# Side-chain choices in a minibinder for a polysaccharide deacetylase

The starting design was a three-helix, 66-residue minibinder modelled against a polysaccharide deacetylase from Bacteroidota. All structures and binding effects described here are computed predictions, not experimental results.

Target sequence: MLSKLFIKTPFWAKLIFNRLTWHIESDEKTLYLTFDDGPIPGVTEWVLDTLQAYDAKATFFCIGDNIEKHPEVFQRILSEGHEIGNHTQNHLNARKVSTSEYMDNFSSCEQTIEKHLPPTPVNRPKLFRPPYGRTTFKTRNRILKSGYKMIMWDVISADYMNDLSPQSCLDNILKYAGNGSIIVFHDSLKAEKNMKHALTGTLEHFTKKGFAFKSINPT

Starting design: MSKDDKRDLRQVRKNTLKVLKDFKKELKKRGELGEKEKKAMLKELKAQVKVMYKPHGNESLNYLLD

A model of the two together, with the target as the first chain:
């Protein structure tokens, strides 16, 4: 069942799909750490504590259902200065549902996010990451037309793969990540063991190399 | 298909042709690669790109998860 997984996104894919965001050019050494599938009590909170210890900021692509279940953890992501993005309400695969169902689910997630934002209005970037990295032509175009940036990645840790060791997940990042890399982790129960090792090792390694860790802000 | 969808499809097709053209040019510069290796690499890239154009919009990097 394991398909071919690109740990490092091929240059040709970035060029063909140049309306999507694969990396962020920076004049300074910068990594953009991203976390999919939260907020989850314990797991997401551990990530927040760990990021704080390194004075790092990140971007969290949240499942709407998890925001509804754990609004306090979601509020903590915001209050600690991280960025958030839409990851659909129920983590739908764009290729397994109709366009209409997908877009309704996307919209429900945005409504959930807006419901749980603090009362002071803020111009926040509209960020979306498709679950499983799956898009269709129609869903991609509709989401982009809505004013969203679709955030893909340069390097994936593969932390959700339980047949990979924690060290293998870290090695994926150390081998390929560099200035401007958007890196995918998962703050989920499934990925927790691998994610904790890979995140800690990434923060330690790239801090020693003089990198900063910033949230995604495409303006 | 909407007007915006048609425009994006045309742009994706243009980008695809440019990528294939540029990759072919880059392979010509690789003196360390034999002609058999160059043909195999170009064939593989074409095969990956072709999968993106299947009728169900297999346009993501994870199209191999099908």
């Amino acid at each position: 069942m394991l398909s071919k997984l690109f740990i490092k996104t091929p240059f040709w894919a970035k060029l063909i799909f140049n309306r999507l965001t694969w990396h962020i050019e920076s004049d300074e050494k910068t990594l953009y750490l991203t976390f999919d599938d939260g907020p989850i009590p314990g797991v997401t909170e551990w990530v927040l504590d760990t990021l704080q210890a390194y004075d790092a900021k990140a971007t969290f692509f949240c499942i709407g259902d998890n925001i509804e279940k754990h609004p306090e953890v979601f509020q903590r992501i915001l209050s600690e200065g991280h960025e958030i993005g839409n990851h659909t309400q129920n983590h739908l695969n764009a290729r397994k549902v109709s366009t209409s169902e997908y877009m309704d689910n996307f919209s429900s997630c945005e409504q959930t996010i807006e419901k749980h934002l603090p009362p002071t209005p803020v111009n926040r970037p509209k960020l979306f990451r498709p679950p499983y990295g799956r898009t269709t032509f129609k869903t991609r175009n509709r989401i982009l037309k809505s004013g969203y940036k679709m955030i893909m990645w340069d390097v994936i840790s593969a932390d959700y793969m339980n047949d990979l060791s924690p060290q293998s997940c870290l090695d994926n990042i150390l081998k390929y990540a560099g200035n401007g890399s958007i890196i995918v982790f998962h703050d989920s129960l499934k990925a927790e063991k691998n994610m904790k090792h890979a995140l800690t090792g990434t923060l330690e390694h790239f801090t020693k190399k003089g990198f900063a860790f910033k949230s995604i802000n495409p303006t | 298909m909407s007007k915006d969808d048609k425009r994006d499809l045309r742009q994706v097709r243009k980008n695809t042709l440019k990528v294939l053209k540029d990759f072919k040019k880059e392979l010509k510069k690789r003196g360390e690669l034999g002609e058999k290796e160059k043909k195999a690499m170009l064939k593989e890239l074409k095969a990956q790109v072709k999968v993106m154009y299947k009728p169900h919009g297999n346009e993501s990097l994870n199209y191999l998860l099908d």

Helix 1 ran from the target's basic Arg19, Arg140 and Lys145, past its Phe137, to a hydrophobic patch around its Trp12, Ile16 and Phe17. Helix 2 covered the same patch, while helix 3 reached target Arg95 and Arg134.

## Helix 3 and the target's arginines

Asn58Glu, in helix 3, was predicted to strengthen binding greatly. The asparagine had hydrogen-bonded to target Arg95, whereas glutamate formed a salt bridge with target Arg140 and packed against target Phe17. A longer, acidic side chain plausibly suited this basic surface. The pose also shifted: binder Asp5 gained a salt bridge to target Arg142, and binder Asp66 lost one to target Arg134. This variant became the working design.

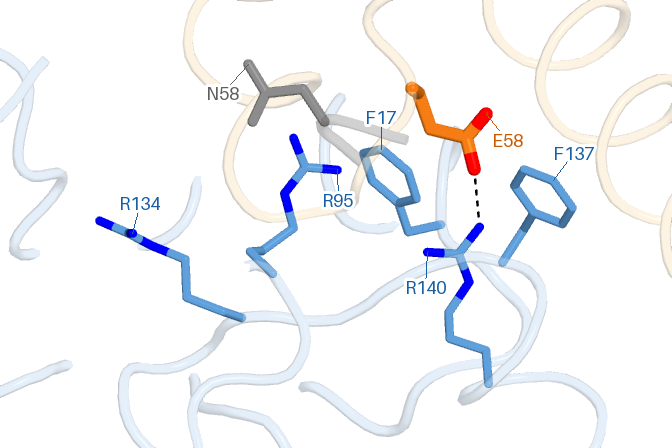
Asn58Glu near target Phe17, Arg95 and Arg140, with the old side chain gray, the new one orange and target residues blue. Each close-up shows one of several predicted models, with close polar atoms joined by dashes; the text goes by what most predictions agree on, which may be fewer bonds.

## Helices 1 and 2 at the hydrophobic patch

Thr16Phe was predicted to weaken binding sharply. The helix 1 threonine had rested against target Ile16, and with phenylalanine there the binder had no reliable placement. The ring may have been too bulky.

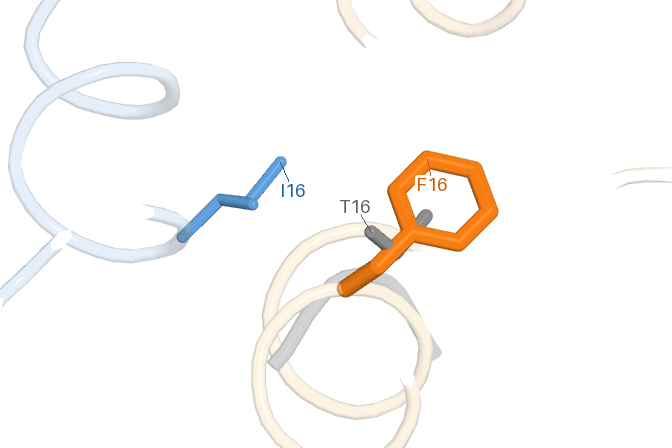
Thr16Phe beside target Ile16.

Gln48Met, in helix 2, also brought a large predicted weakening. Glutamine had lain against target Phe6 and Trp12, which would ordinarily suit methionine, yet the docking became uncertain. The contacts did not explain why.

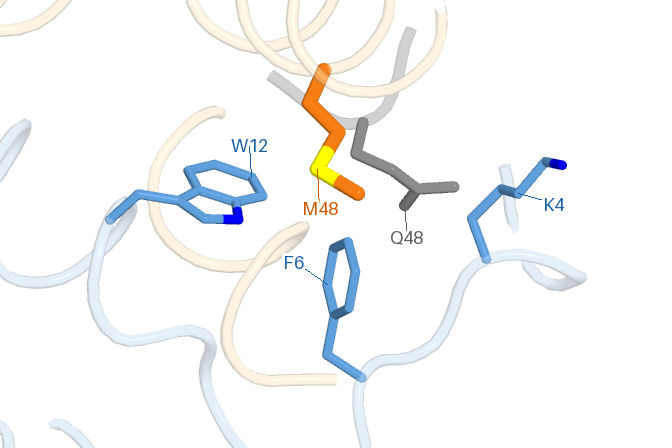
Gln48Met overlaid on the earlier pose, with target Lys4, Phe6 and Trp12.

Together, Val12Leu + Val51Glu were predicted to weaken binding severely. Binder Val12 had touched target Phe17, and binder Val51 had touched target Lys4 and Phe6. No dependable complex emerged, and either the extra bulk or the new charge could have been responsible.

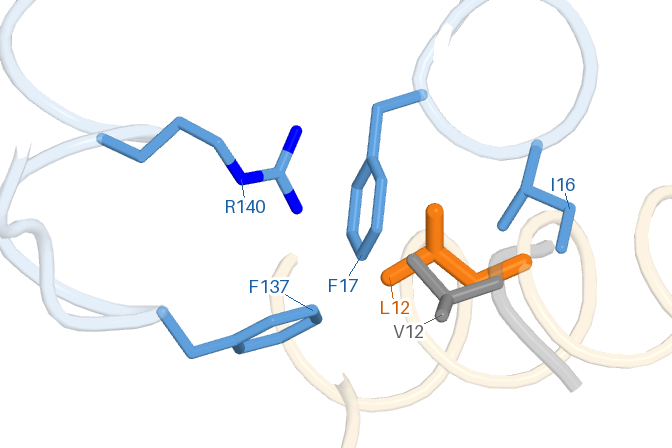
Val12Leu among target Ile16, Phe17, Phe137 and Arg140.

Val51Pro was predicted to weaken binding, though less drastically. The valine's packing against target Lys4 and Phe6 disappeared, and the binder adopted another pose. Proline lacks the backbone NH that helices use for hydrogen bonding, so it may have distorted helix 2.

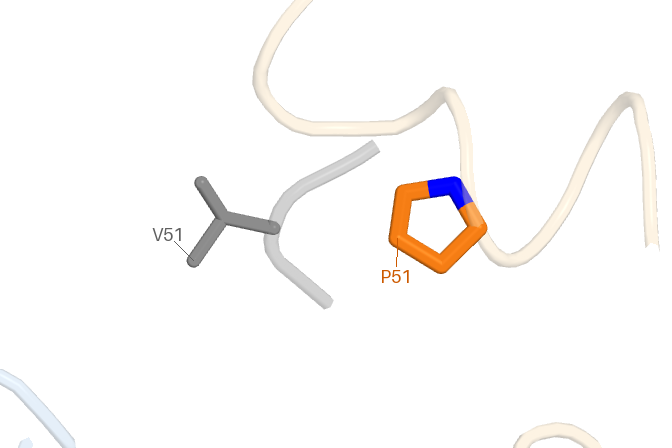
Val51Pro, with the old binder overlaid on the new pose and no target residue near enough to draw.

With Gln48Trp, predicted binding weakened greatly and no clear pose remained. A rigid indole may have been hard to fit where glutamine had met target Phe6 and Trp12.

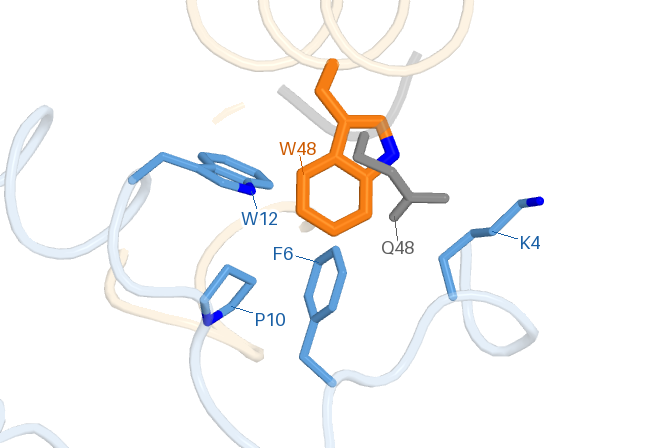
Gln48Trp overlaid on the earlier pose, with target Lys4, Phe6, Pro10 and Trp12.

Leu17Glu + Gln48Met was likewise predicted to weaken binding substantially. Binder Leu17, in helix 1, had made no lasting target contact, and replacing it did not offset the uncertain docking already seen with Gln48Met.

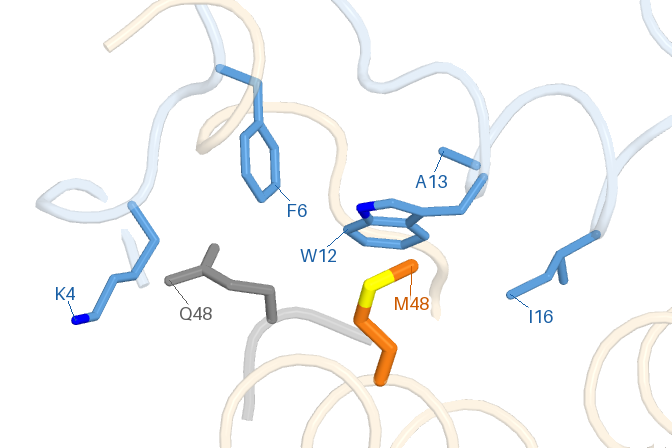
Gln48Met from this pair, overlaid on the earlier pose with target Phe6, Trp12 and Ile16.

Asn15Asp was predicted to weaken binding steeply, leaving the pose unresolved. This helix 1 asparagine had hydrogen-bonded to target Asn18 and to the backbone of target Leu15 and Ile16. Aspartate has nearly the same shape but cannot donate hydrogen bonds to backbone carbonyls, a likely reason for the loss.

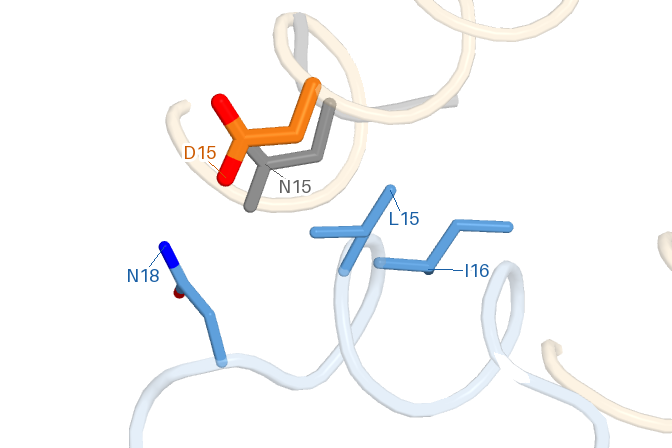
Asn15Asp overlaid on the earlier pose, with target Leu15, Ile16 and Asn18.

## The acids of helix 3 and the adjoining helices

Gln11Asn + Gln48Met + Glu58Asn gave a large predicted weakening, with no settled pose. Binder Gln11 had had no regular target partner, but reverting position 58 removed the acid that paired with target Arg140. Since Gln48Met alone had done similar damage, the reversion's share was unclear.

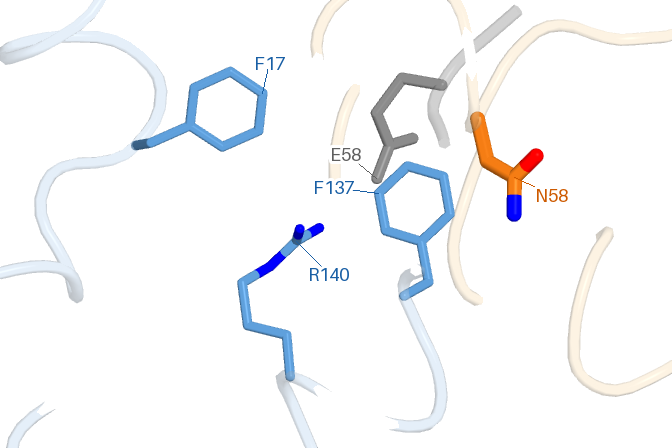
Glu58Asn near target Phe17, Phe137 and Arg140.

Glu59Asp was predicted to weaken binding markedly. Glutamate had formed a salt bridge with target Arg95, while aspartate held no consistent target contact. The charge was unchanged, so the missing methylene probably left it short of its partner.

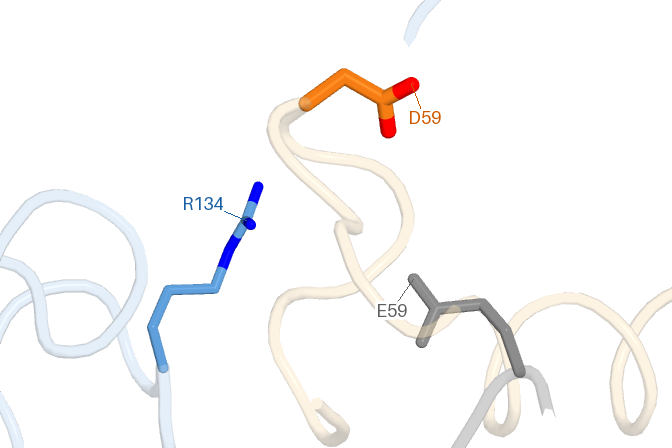
Glu59Asp near target Arg134, with the old binder overlaid on the new pose.

Predicted binding also weakened greatly with Val19Leu + Gln48Val + Gly57Gln. Binder Val19 had packed against target Trp12 and Leu15, binder Gln48 had met the target's aromatic rings, and the binder's loop residue Gly57 had grazed target Arg95, Thr135 and Phe137. The variant could not be placed reliably. Crowding at position 19 or 57 was possible, but no single cause could be separated.

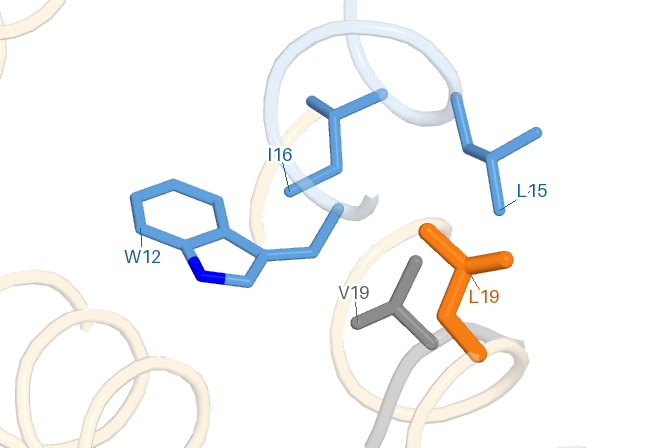
Val19Leu beside target Trp12, Leu15 and Ile16.

## The end of helix 2 and the acidic face of helix 1

Gln48Met + Pro55Glu was predicted to strengthen binding, and became the working design. Methionine kept the packing against target Phe6 and Trp12. Glutamate preserved proline's contact with target Arg134 and its backbone hydrogen bond to target Thr135, and added a salt bridge to that arginine. Binder Tyr53 now touched target Phe17, and binder Gly57 gained a backbone hydrogen bond to target Thr135.

Because Gln48Met alone had fared poorly, Pro55Glu evidently made the difference in this pairing, perhaps by letting the end of helix 2 settle. It was never tested without the methionine.

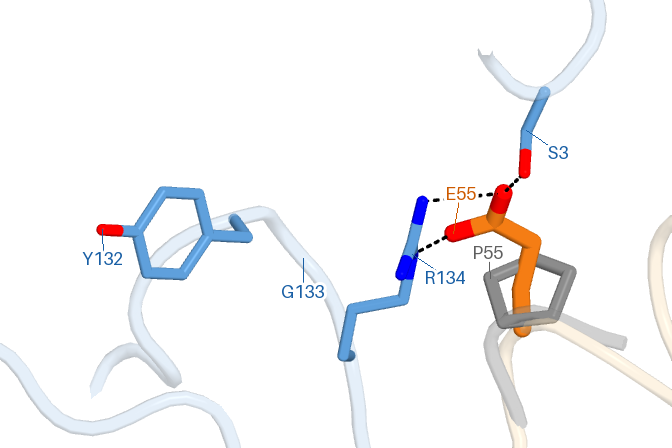
Pro55Glu near target Tyr132, Gly133 and Arg134.

Glu55Arg + Glu58Lys + Leu65Met was predicted to weaken binding heavily, and its docking was uncertain. The charge reversals removed the acids paired with target Arg134 and Arg140, while binder Leu65, in helix 3, had had no stable target contact. Repulsion was plausible, but this variant could not show which position mattered.

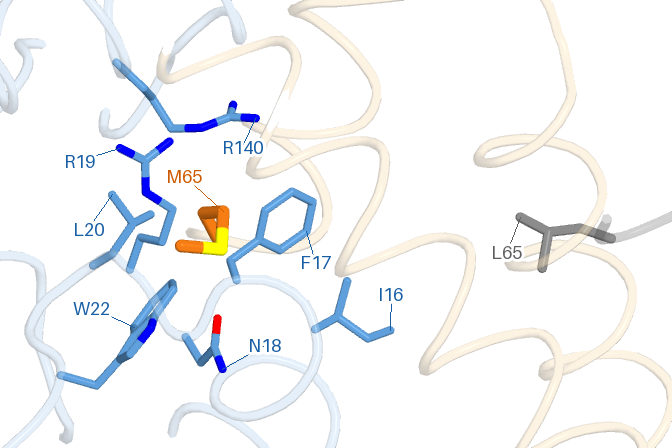
Leu65Met overlaid on the earlier pose, with target Phe17, Arg19, Trp22 and Arg140.

For Asp8Gln + Val49Trp, the prediction was again much weaker binding, without a trustworthy pose. Binder Asp8 had formed salt bridges with target Arg19 and Arg140, which neutral glutamine could not reproduce. Binder Val49 had nestled against target Trp12 and Ile16, where tryptophan may have been too large. Either could have accounted for the result.

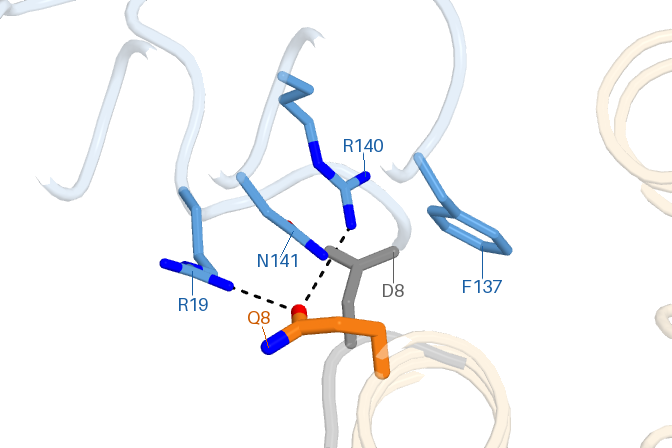
Asp8Gln among target Arg19, Phe137, Arg140 and Asn141.

Leu9Ile + Glu32Asp + Glu55Arg was predicted to strengthen binding, and all three were carried into the working design. Isoleucine retained leucine's packing against target Phe137, and binder loop position 32 still had no steady target partner. Arginine kept the packing against target Arg134 and the backbone bond to target Thr135, but replaced the salt bridge with neighbouring positive charges. These contacts did not explain the gain. They did suggest that the salt bridge was dispensable, making Glu58Lys the likelier problem in the earlier double charge reversal.

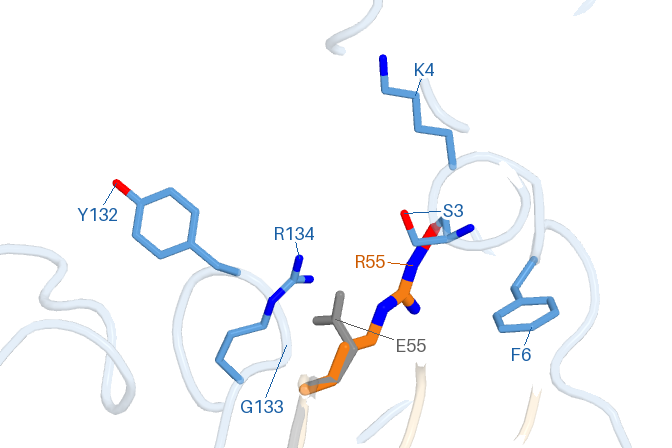
Glu55Arg near target Lys4, Phe6 and Arg134.

Asp5Tyr + Thr16Val + Arg55Thr was predicted to weaken binding considerably. Tyrosine lay against target Phe137 and Lys138 but gave up aspartate's hydrogen bond to target Asn141 and salt bridge to target Arg142. Valine still touched target Ile16, and threonine retained the packing on target Arg134 and the backbone bond to target Thr135. Binder Asp4 also lost a hydrogen bond to target Asn141, and binder His56 lost one to target Thr135. Losing the polar contacts at the start of helix 1 was a plausible cause, though not an isolated one.

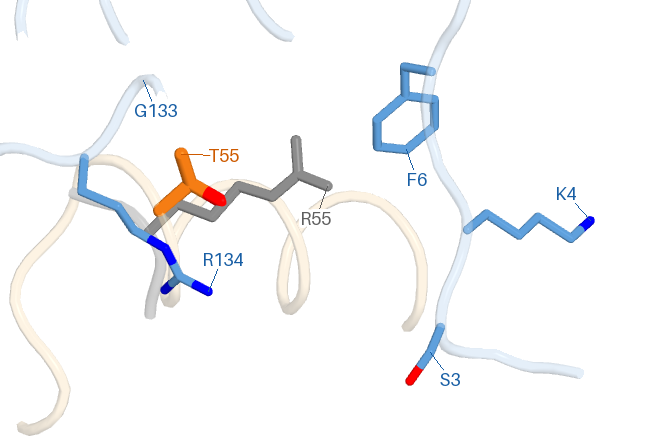
Arg55Thr near target Phe6, Gly133 and Arg134.

## The interface as a whole

The best design carried Leu9Ile + Glu32Asp + Gln48Met + Pro55Arg + Asn58Glu. It had a confidently modelled interface and was predicted to bind far more strongly than the starting design.

Final design: MSKDDKRDIRQVRKNTLKVLKDFKKELKKRGDLGEKEKKAMLKELKAMVKVMYKRHGEESLNYLLD

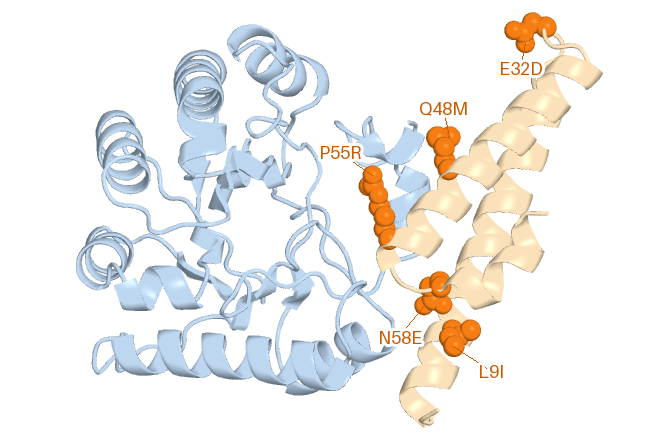
The final complex, with the target pale blue, the binder pale orange and side chains that differ from the start as orange spheres.

The predictions favored acids facing the target's arginines, most clearly binder Glu58 at target Arg140 and binder Glu59, with its full reach, at target Arg95. Binder Asp5 and Asp8 extended this pattern, though neither was changed alone. Against the target's Leu15 and Ile16 backbone, the models preferred a hydrogen-bond donor, binder Asn15.

Over the target's hydrophobic patch, they favored keeping the binder's compact Val12, Thr16, Val19, Val49 and Val51. Binder Met48 appeared in improved designs only once Pro55 had been replaced. Position 55 accepted a long side chain of either charge, packed against target Arg134 with its backbone bonded to target Thr135.

The predictions argued against large aromatics at binder positions 16 and 48, proline at 51, aspartate at 15 or 59, and giving up the glutamate at 58.